The target was a Tat pathway signal sequence domain protein from Actinomadura, or possibly one domain of it, with the sequence MRTRKTLTLAGVAAGAATLAASLAGPASAAPSGEAVTAASLPSYCRISTVGPYRSGGYVKLTTKVTCSKKVYALGVEAGTGIVKKTPVRAKSLKRNVKSNSVTAAYKCRSKSLHTFAGYSGAGIITVNGKKYSYLKGVPLSRFLKTHC

The starting design was a helical minibinder of 78 residues, with the sequence DFSEFEKMLKELRAMLEKPFVKLSPDMRRQIEDLISQIERVIAEGKVSKEEREELVAKFYPIKWFVGSGFFEKLLRKV

The predicted pose of the binder on its target:
Amino acid sequence: MRTRKTLTLAGVAAGAATLAASLAGPASAAPSGEAVTAASLPSYCRISTVGPYRSGGYVKLTTKVTCSKKVYALGVEAGTGIVKKTPVRAKSLKRNVKSNSVTAAYKCRSKSLHTFAGYSGAGIITVNGKKYSYLKGVPLSRFLKTHC
Amino acid sequence: DFSEFEKMLKELRAMLEKPFVKLSPDMRRQIEDLISQIERVIAEGKVSKEEREELVAKFYPIKWFVGSGFFEKLLRKV
Repeated sequence: MRTRKTLTLAGVAAGAATLAASLAGPASAAPSGEAVTAASLPSYCRISTVGPYRSGGYVKLTTKVTCSKKVYALGVEAGTGIVKKTPVRAKSLKRNVKSNSVTAAYKCRSKSLHTFAGYSGAGIITVNGKKYSYLKGVPLSRFLKTHC
Repeated sequence: DFSEFEKMLKELRAMLEKPFVKLSPDMRRQIEDLISQIERVIAEGKVSKEEREELVAKFYPIKWFVGSGFFEKLLRKV
């Protein structure tokens, strides 16, 4: 009872865990550099997009995410297609990796001139369980007009 | 004609009402910003070719990404 009461730790729970962080204090429970984080990616991860671009009989777009340390889950998506129509997509999910990449490939079936847009997406779960989601559409200046 | 913009607004508003919103505040802001831009264009009653192209260029990547469902499934899991 008595002594066990201390151990009960009540879960200590919550409160104690918070108190355990007292060394850092509330304002510095996380690294100070993250006081305002509306970030859609962990600070140690970067995303790059190549495309849309013509490659042989295809229009392609590649998404790559690289991190300086492992994440628990790293999902990447690439998409490209004719504006106002259905895109092709490519997706890849890896666990316990620092990088992942994927290429969407739209097979050309026509000689008509079309305008291609695209996007990159990423979803990341860090080793401490934080979740991130990212979307970036290709700007209008990078749309590809090609016979496809 | 503004019927295309009304359709885009309907789709964007529907996206905000879905659980997808909990995946990224940044994506929610992108959708809200686009809604505001389209609402302004409709209220003004005119839009330039450049403005129309820009709104379409912002809309289709969002529509395509949300329609994928991939990250919603991924981030719902542990």

The site lay across a set of the target's strands and their neighboring loops. The strands were rich in glycine and alanine, which leave room for large side chains to approach the backbone, and among these stood the charged residues E77, R89 and K91. From helix 4 of the binder, W64 lay against the target's G81, I82, P87, A117 and Y119, with F65 beside it and S68 hydrogen-bonded to the target's E77. Helix 5 laid F70, F71, L74 and L75 across the strands, while helices 1 and 3 added mostly polar contacts.

None of these binders was made or assayed, and every structure and binding effect described here is a prediction. Each variant was built from the best design so far, the incumbent, and judged against it.

E4R was a probable impairment of binding. In helix 1, E4 had formed a salt bridge with the target's loop residue K84. Arginine put a positive charge near that lysine, and the pose shifted. Trading attraction for repulsion was the likely cost, and the starting design remained the incumbent.

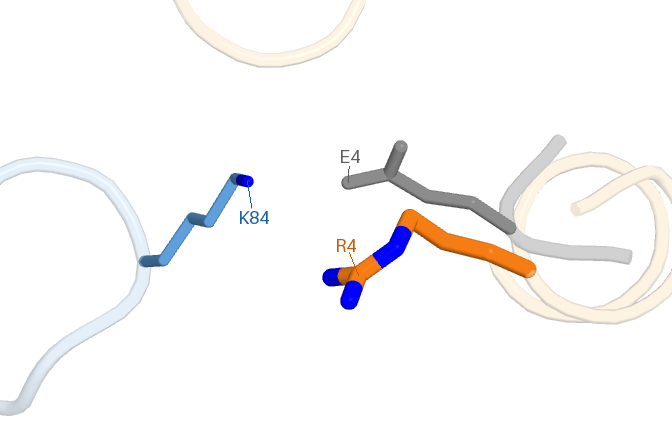
E4R beside the target's K84, with the old side chain in gray, the new one in orange and target residues in blue. In every panel, a dashed line is a polar contact in that particular model; some don't hold up in repeat predictions, and the text doesn't count them.

After S68G, predicted binding deteriorated sharply. The serine in helix 4 had hydrogen-bonded to the target's E77 and rested against R89. Glycine did neither, and although its backbone found a hydrogen bond to the target's K91 in a shifted pose, this did not compensate. The hydroxyl probably mattered as a compact partner for the carboxylate, though glycine's flexibility may also have loosened the end of the helix.

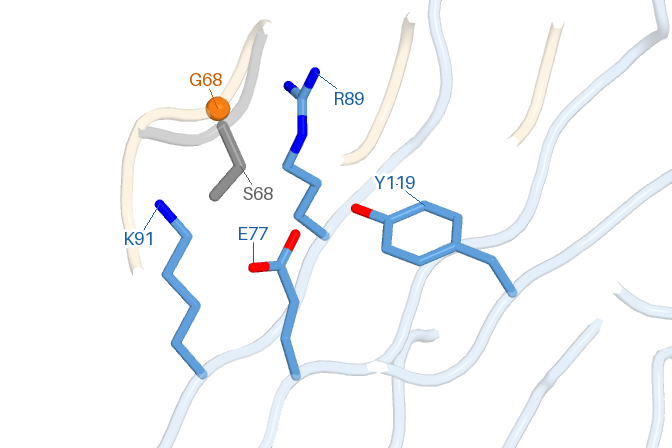
S68G with the target's E77, R89, K91 and Y119.

The S68A+L75W variant was severely impaired in its modelled binding. Alanine preserved the contact with the target's R89 but had no hydroxyl to offer E77. In helix 5, tryptophan spread over the target's G123, I124, I125 and K131, giving up the leucine's contact with S133 and its backbone hydrogen bond to K131. The binder moved, and its F71 left the target's V76 and E77. The result agreed with a need for serine at 68, but the bulky indole could have shared the blame.

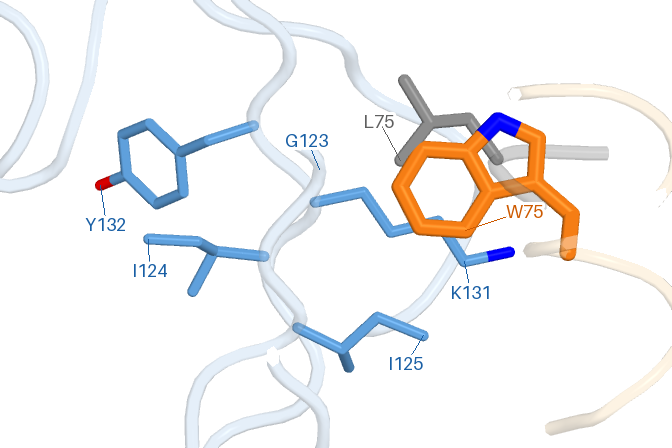
L75W with the target's G123, I124, I125, K131 and Y132, the old binder superimposed on the new pose.

Following F70L, the binder was predicted to hold the target more weakly. The ring of F70, in helix 5, had lain against the target's G75 and K91, whereas leucine only grazed E77 and K91. The binder's L75 also lost its links to the target's K131 backbone and S133. A glycine in a strand exposes a flat surface, which a shorter, branched side chain apparently covered less well.

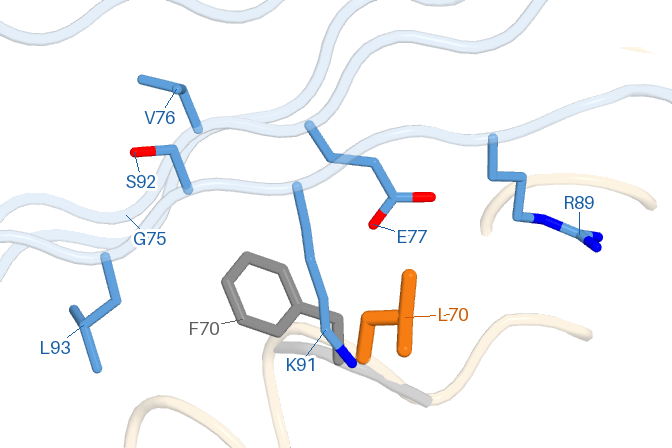
F70L among the target's G75, V76, E77, R89, K91, S92 and L93.

E54Q+F70M probably weakened binding. Position 54, in helix 4, made only glancing contact with the target's L140 as either glutamate or glutamine. Methionine at 70 reached the target's G75, V76, E77 and A122 but left K91, and the binder's L75 slipped off I125 and S133. A flexible chain may have been a poor stand-in for a rigid ring despite its reach, although the effects of the two substitutions could not be separated.

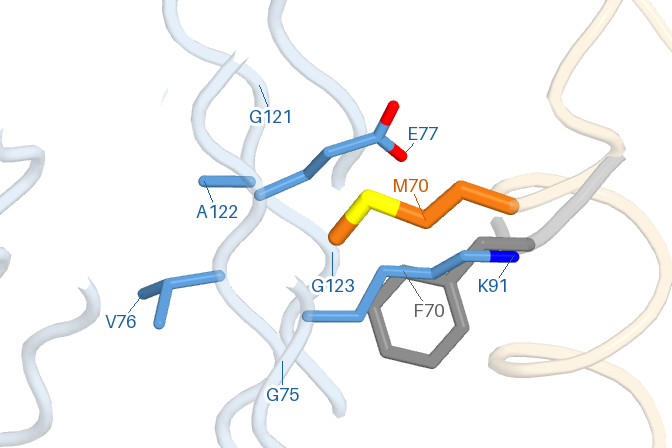
F70M with the target's G75, V76, E77, K91 and G121 to G123.

Binding after L74F was computed to remain comparable. This helix 5 leucine had touched the target's L93 and G123, and phenylalanine kept both while extending to A73, G75, I124 and I125. At the same time the binder's F71 lost its contacts with the target's G75, V76 and E77. The new ring seemed to gain surface at its neighbor's expense, and the incumbent kept its place.

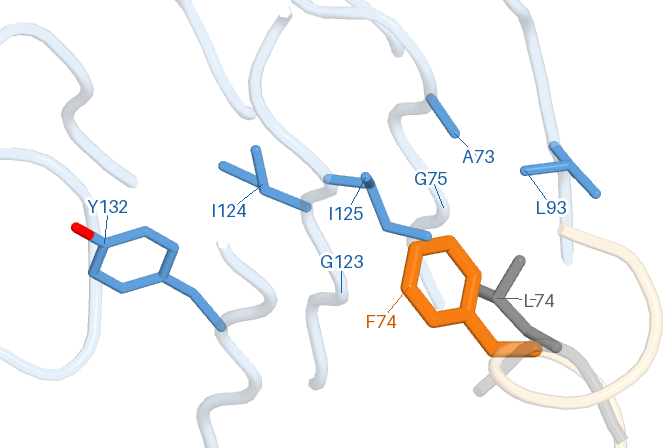
L74F with the target's A73, G75, L93, G123, I124, I125 and Y132.

In predicted binding, the Q30Y+S68E variant was heavily impaired. No reliable pose emerged, so the new contacts were unknown. In the incumbent, Q30 of helix 3 had hydrogen-bonded to the backbone of the target's L135, and S68 to the side chain of E77. Glutamate at 68 would have set one carboxylate against another, and tyrosine at 30 might not have reproduced the amide's bond. Either could have caused the loss.

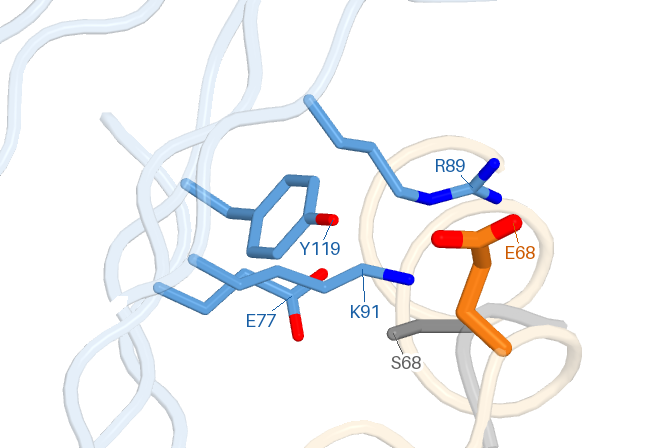
S68E with the target's E77, R89, K91 and Y119, the variant superimposed on the earlier design's pose.

With W64D+F71M, the binder was expected to bind far more weakly. Aspartate at 64 retained contact with the target's P87 and Y119 and the backbone hydrogen bond to R89, but lost G81, I82, A117 and the hydrogen bond to the K85 backbone. F71 had covered the target's G75 to E77 and G121 to G123, whereas methionine touched only A122 and S133. Removing two broad aromatic surfaces, and putting a charge into a largely nonpolar patch, plausibly explained the damage without showing which mattered more.

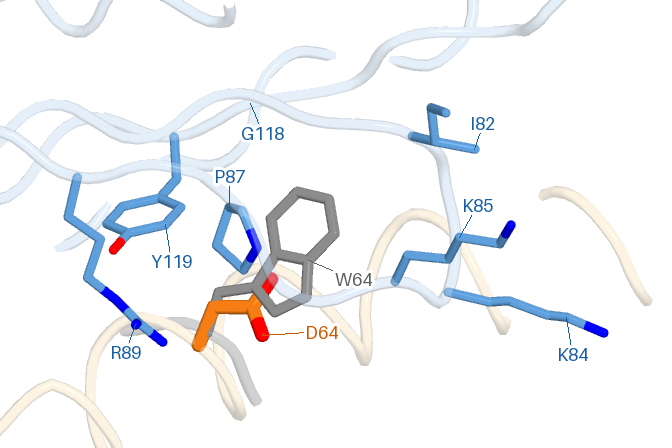
W64D with the target's I82, K84, K85, P87, R89, G118 and Y119.

F70Q brought a probable impairment, and a large one. Glutamine lay against the target's E77 and hydrogen-bonded to K91, but abandoned G75. In the shifted pose, the binder's A57, L74 and L75 lost contact with the target's L140, G123 and S133, respectively. An exposed hydrogen bond competes with water, and this one apparently could not repay the loss of the ring.

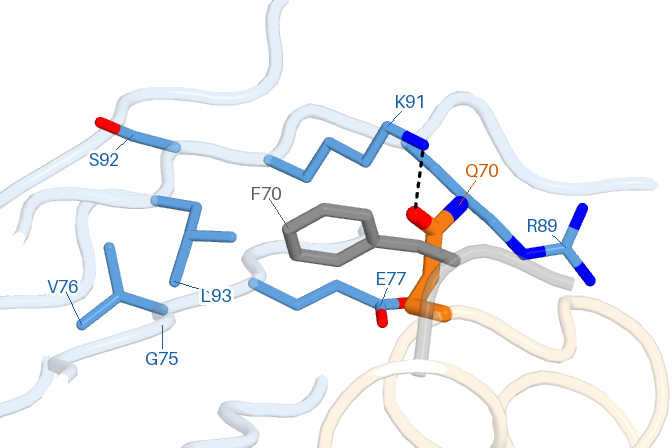
F70Q near the target's G75, V76, E77, R89, K91, S92 and L93.

Modelled binding deteriorated after F65L+L74V. Leucine at 65 kept the target's Y119 and L135 and added K136, but no longer reached G121. Valine at 74 kept L93 and lost G123, and the pose shifted. Each smaller side chain had withdrawn from a target glycine, which suggested that reach mattered in addition to hydrophobicity, though neither substitution was tried alone.

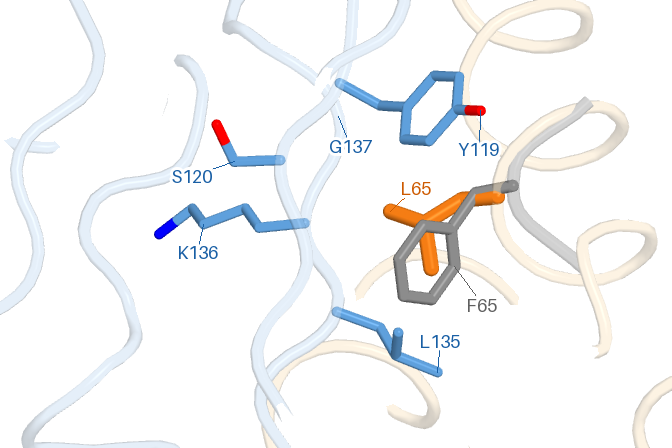
F65L with the target's Y119, S120, L135, K136 and G137, the old binder superimposed on the new pose.

As for the G67W variant, its predicted binding was impaired. The glycine in helix 4 had scarcely touched the target's R89, and tryptophan did no more, while the binder shifted and its L75 left the target's S133. These contacts gave no clear explanation. Glycine near a helix end can adopt backbone angles that are costly for other residues, and that freedom may have been needed here.

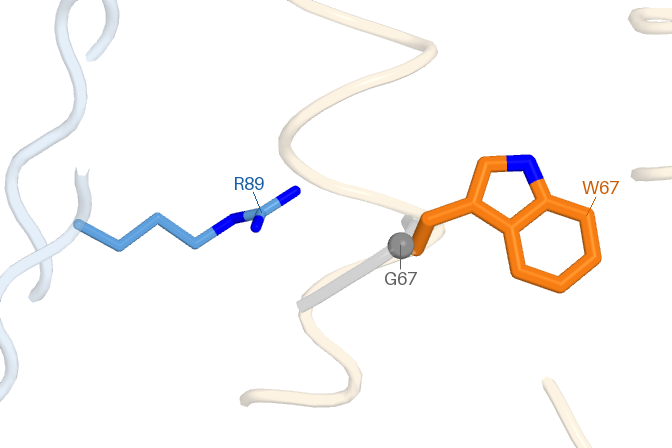
G67W beside the target's R89.

Following A57V+L74I, the binder was computed to bind less tightly. Valine at 57, in helix 4, met the same target residues as alanine, L140 and F143. Isoleucine at 74, like valine earlier, kept the target's L93 but lost G123, and the binder's P61 came away from G137. Both new residues branch at the beta carbon, a shape that helices accommodate less readily, so either might have contributed.

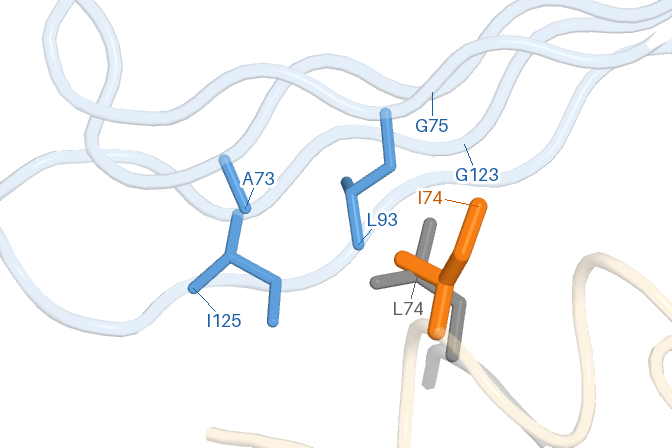
L74I with the target's A73, G75, L93, G123 and I125.

F65H+F70Y was a probable and severe setback for binding. Histidine at 65 stayed against the target's Y119 and L135 but lost G121. Tyrosine at 70 lay against E77 and K91 and hydrogen-bonded to the backbone of S92, yet it no longer covered G75. Both residues were still aromatic, so the pair suggested that added polarity was unwelcome over the target's glycines, at one position or both.

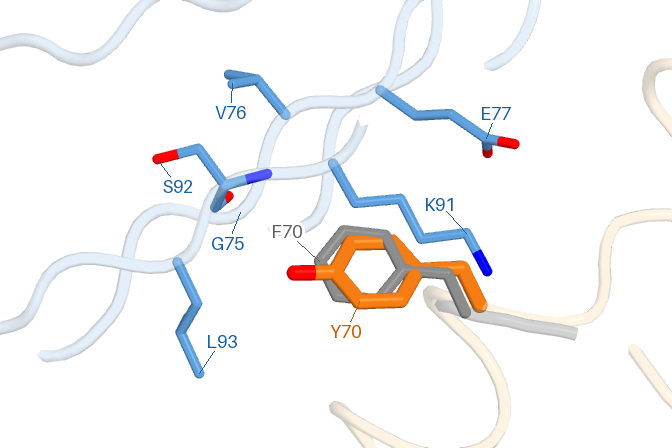
F70Y with the target's G75, V76, E77, K91, S92 and L93.

After Y60F+P61A, predicted binding improved. Phenylalanine at 60 rested on the target's K84 as tyrosine had. Alanine at 61 merely brushed L135 and G137, where proline had made firmer contact with G137. The binder's E53 replaced A57 against the target's L140, and L75 lost I125, so the contacts offered little to explain the gain. Replacing proline restores a backbone amide hydrogen and may have made helix 4 more regular, but the loss of the tyrosine hydroxyl could also have helped. This variant became the incumbent.

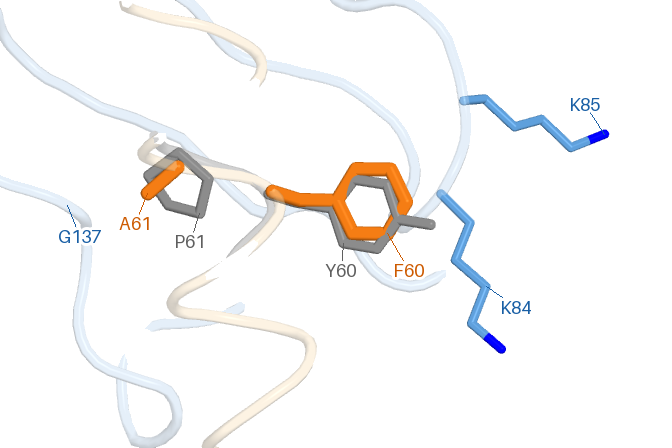
Y60F+P61A with the target's K84, K85 and G137, the old binder superimposed on the new pose.

The E54M variant, built on that new incumbent, was improved in modelled binding. Glutamate had hardly reached the target's L140, whereas methionine settled against S141. The pose shifted and helix 3 changed partners: D26 formed a salt bridge with the target's K136, while the packing of M27 and the hydrogen bond of Q30 both moved from the target's L135 to G137. A long, uncharged side chain probably suited this loop, though the benefit may have come as much from the rearrangement. E54M was carried forward with Y60F+P61A.

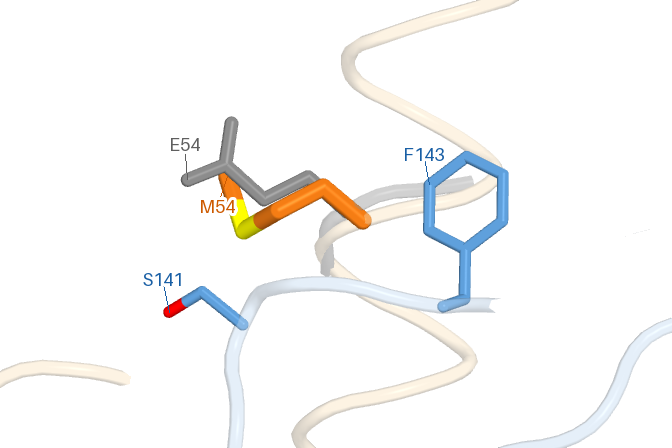
E54M with the target's S141 and F143, the old binder superimposed on the new pose.

Following D26E+A57D, the binder was predicted to bind much more weakly than the incumbent. Glutamate at 26 kept the charge but lost the salt bridge to the target's K136, making only marginal contact with A38. Aspartate at 57 pressed a carboxylate against the target's nonpolar V83 and F143. The binder shifted, and its E53 lost its packing against F143 and K145. Both the broken ion pair and the cost of stripping water from the aspartate were plausible causes.

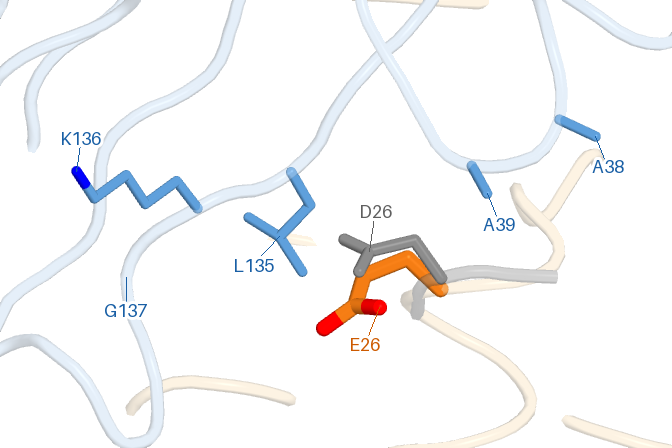
D26E with the target's A38, A39, L135, K136 and G137.

F70T amounted to a probable impairment of large size, and the variant could not be placed on the target with confidence. In the incumbent, F70 had covered the target's G75, V76, E77 and K91. Threonine, short and polar, presumably could not span that surface, in keeping with the heavy losses seen in the other variants with polar residues here.

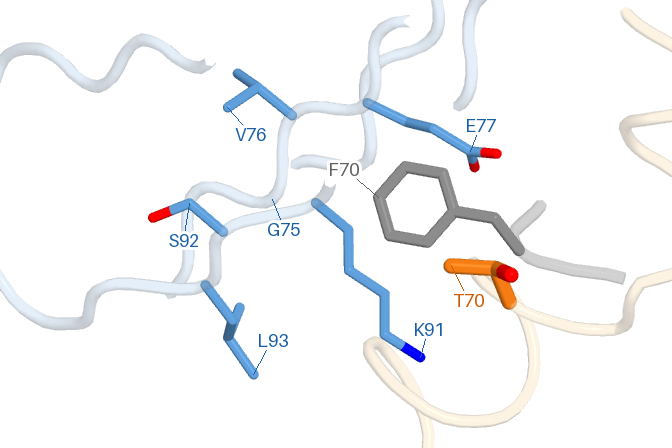
F70T with the target's G75, V76, E77, K91, S92 and L93.

The best design overall was therefore Y60F+P61A+E54M. It had a confidently modelled interface and was predicted to bind far better than the start, with the sequence DFSEFEKMLKELRAMLEKPFVKLSPDMRRQIEDLISQIERVIAEGKVSKEEREMLVAKFFAIKWFVGSGFFEKLLRKV

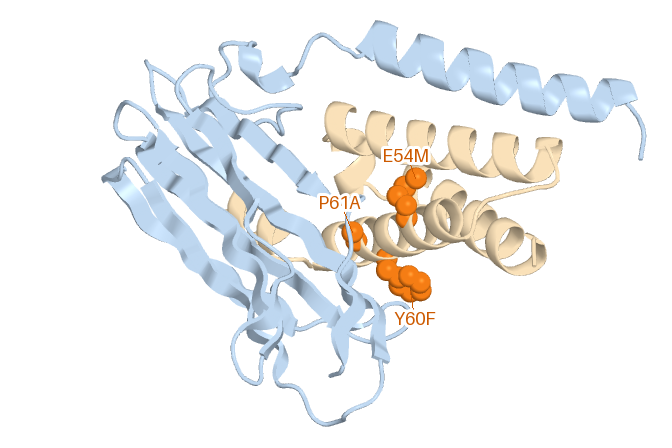
The whole final complex, with the target in pale blue, the binder in pale orange and the side chains that differ from the start as orange spheres.

For this target, the predictions favored large nonpolar rings over the glycine-rich strands. The binder's W64, F65, F70 and F71 formed the center of the interface. The evidence was most direct at 70, where every replacement fared worse and variants with polar residues fared worst; the other three were changed only in pairs. Position 74 accepted leucine or phenylalanine, both of which reached the target's G123. Position 68 was best as serine, hydrogen-bonded to the target's E77, and 67 was better as glycine than tryptophan.

Around this center, the predictions favored an acidic binder residue at 4 facing the target's K84, and the best design used D26 and Q30 to engage K136 and the backbone of G137. Along helix 4 they favored methionine at 54, alanine at 57, and the pairing of phenylalanine at 60 with alanine at 61. They argued against a positive charge near the target's K84 and, less directly, against carboxylates facing its E77 or its nonpolar patches, beta-branched residues at binder position 74, and any exchange of a well-seated ring for an exposed hydrogen bond.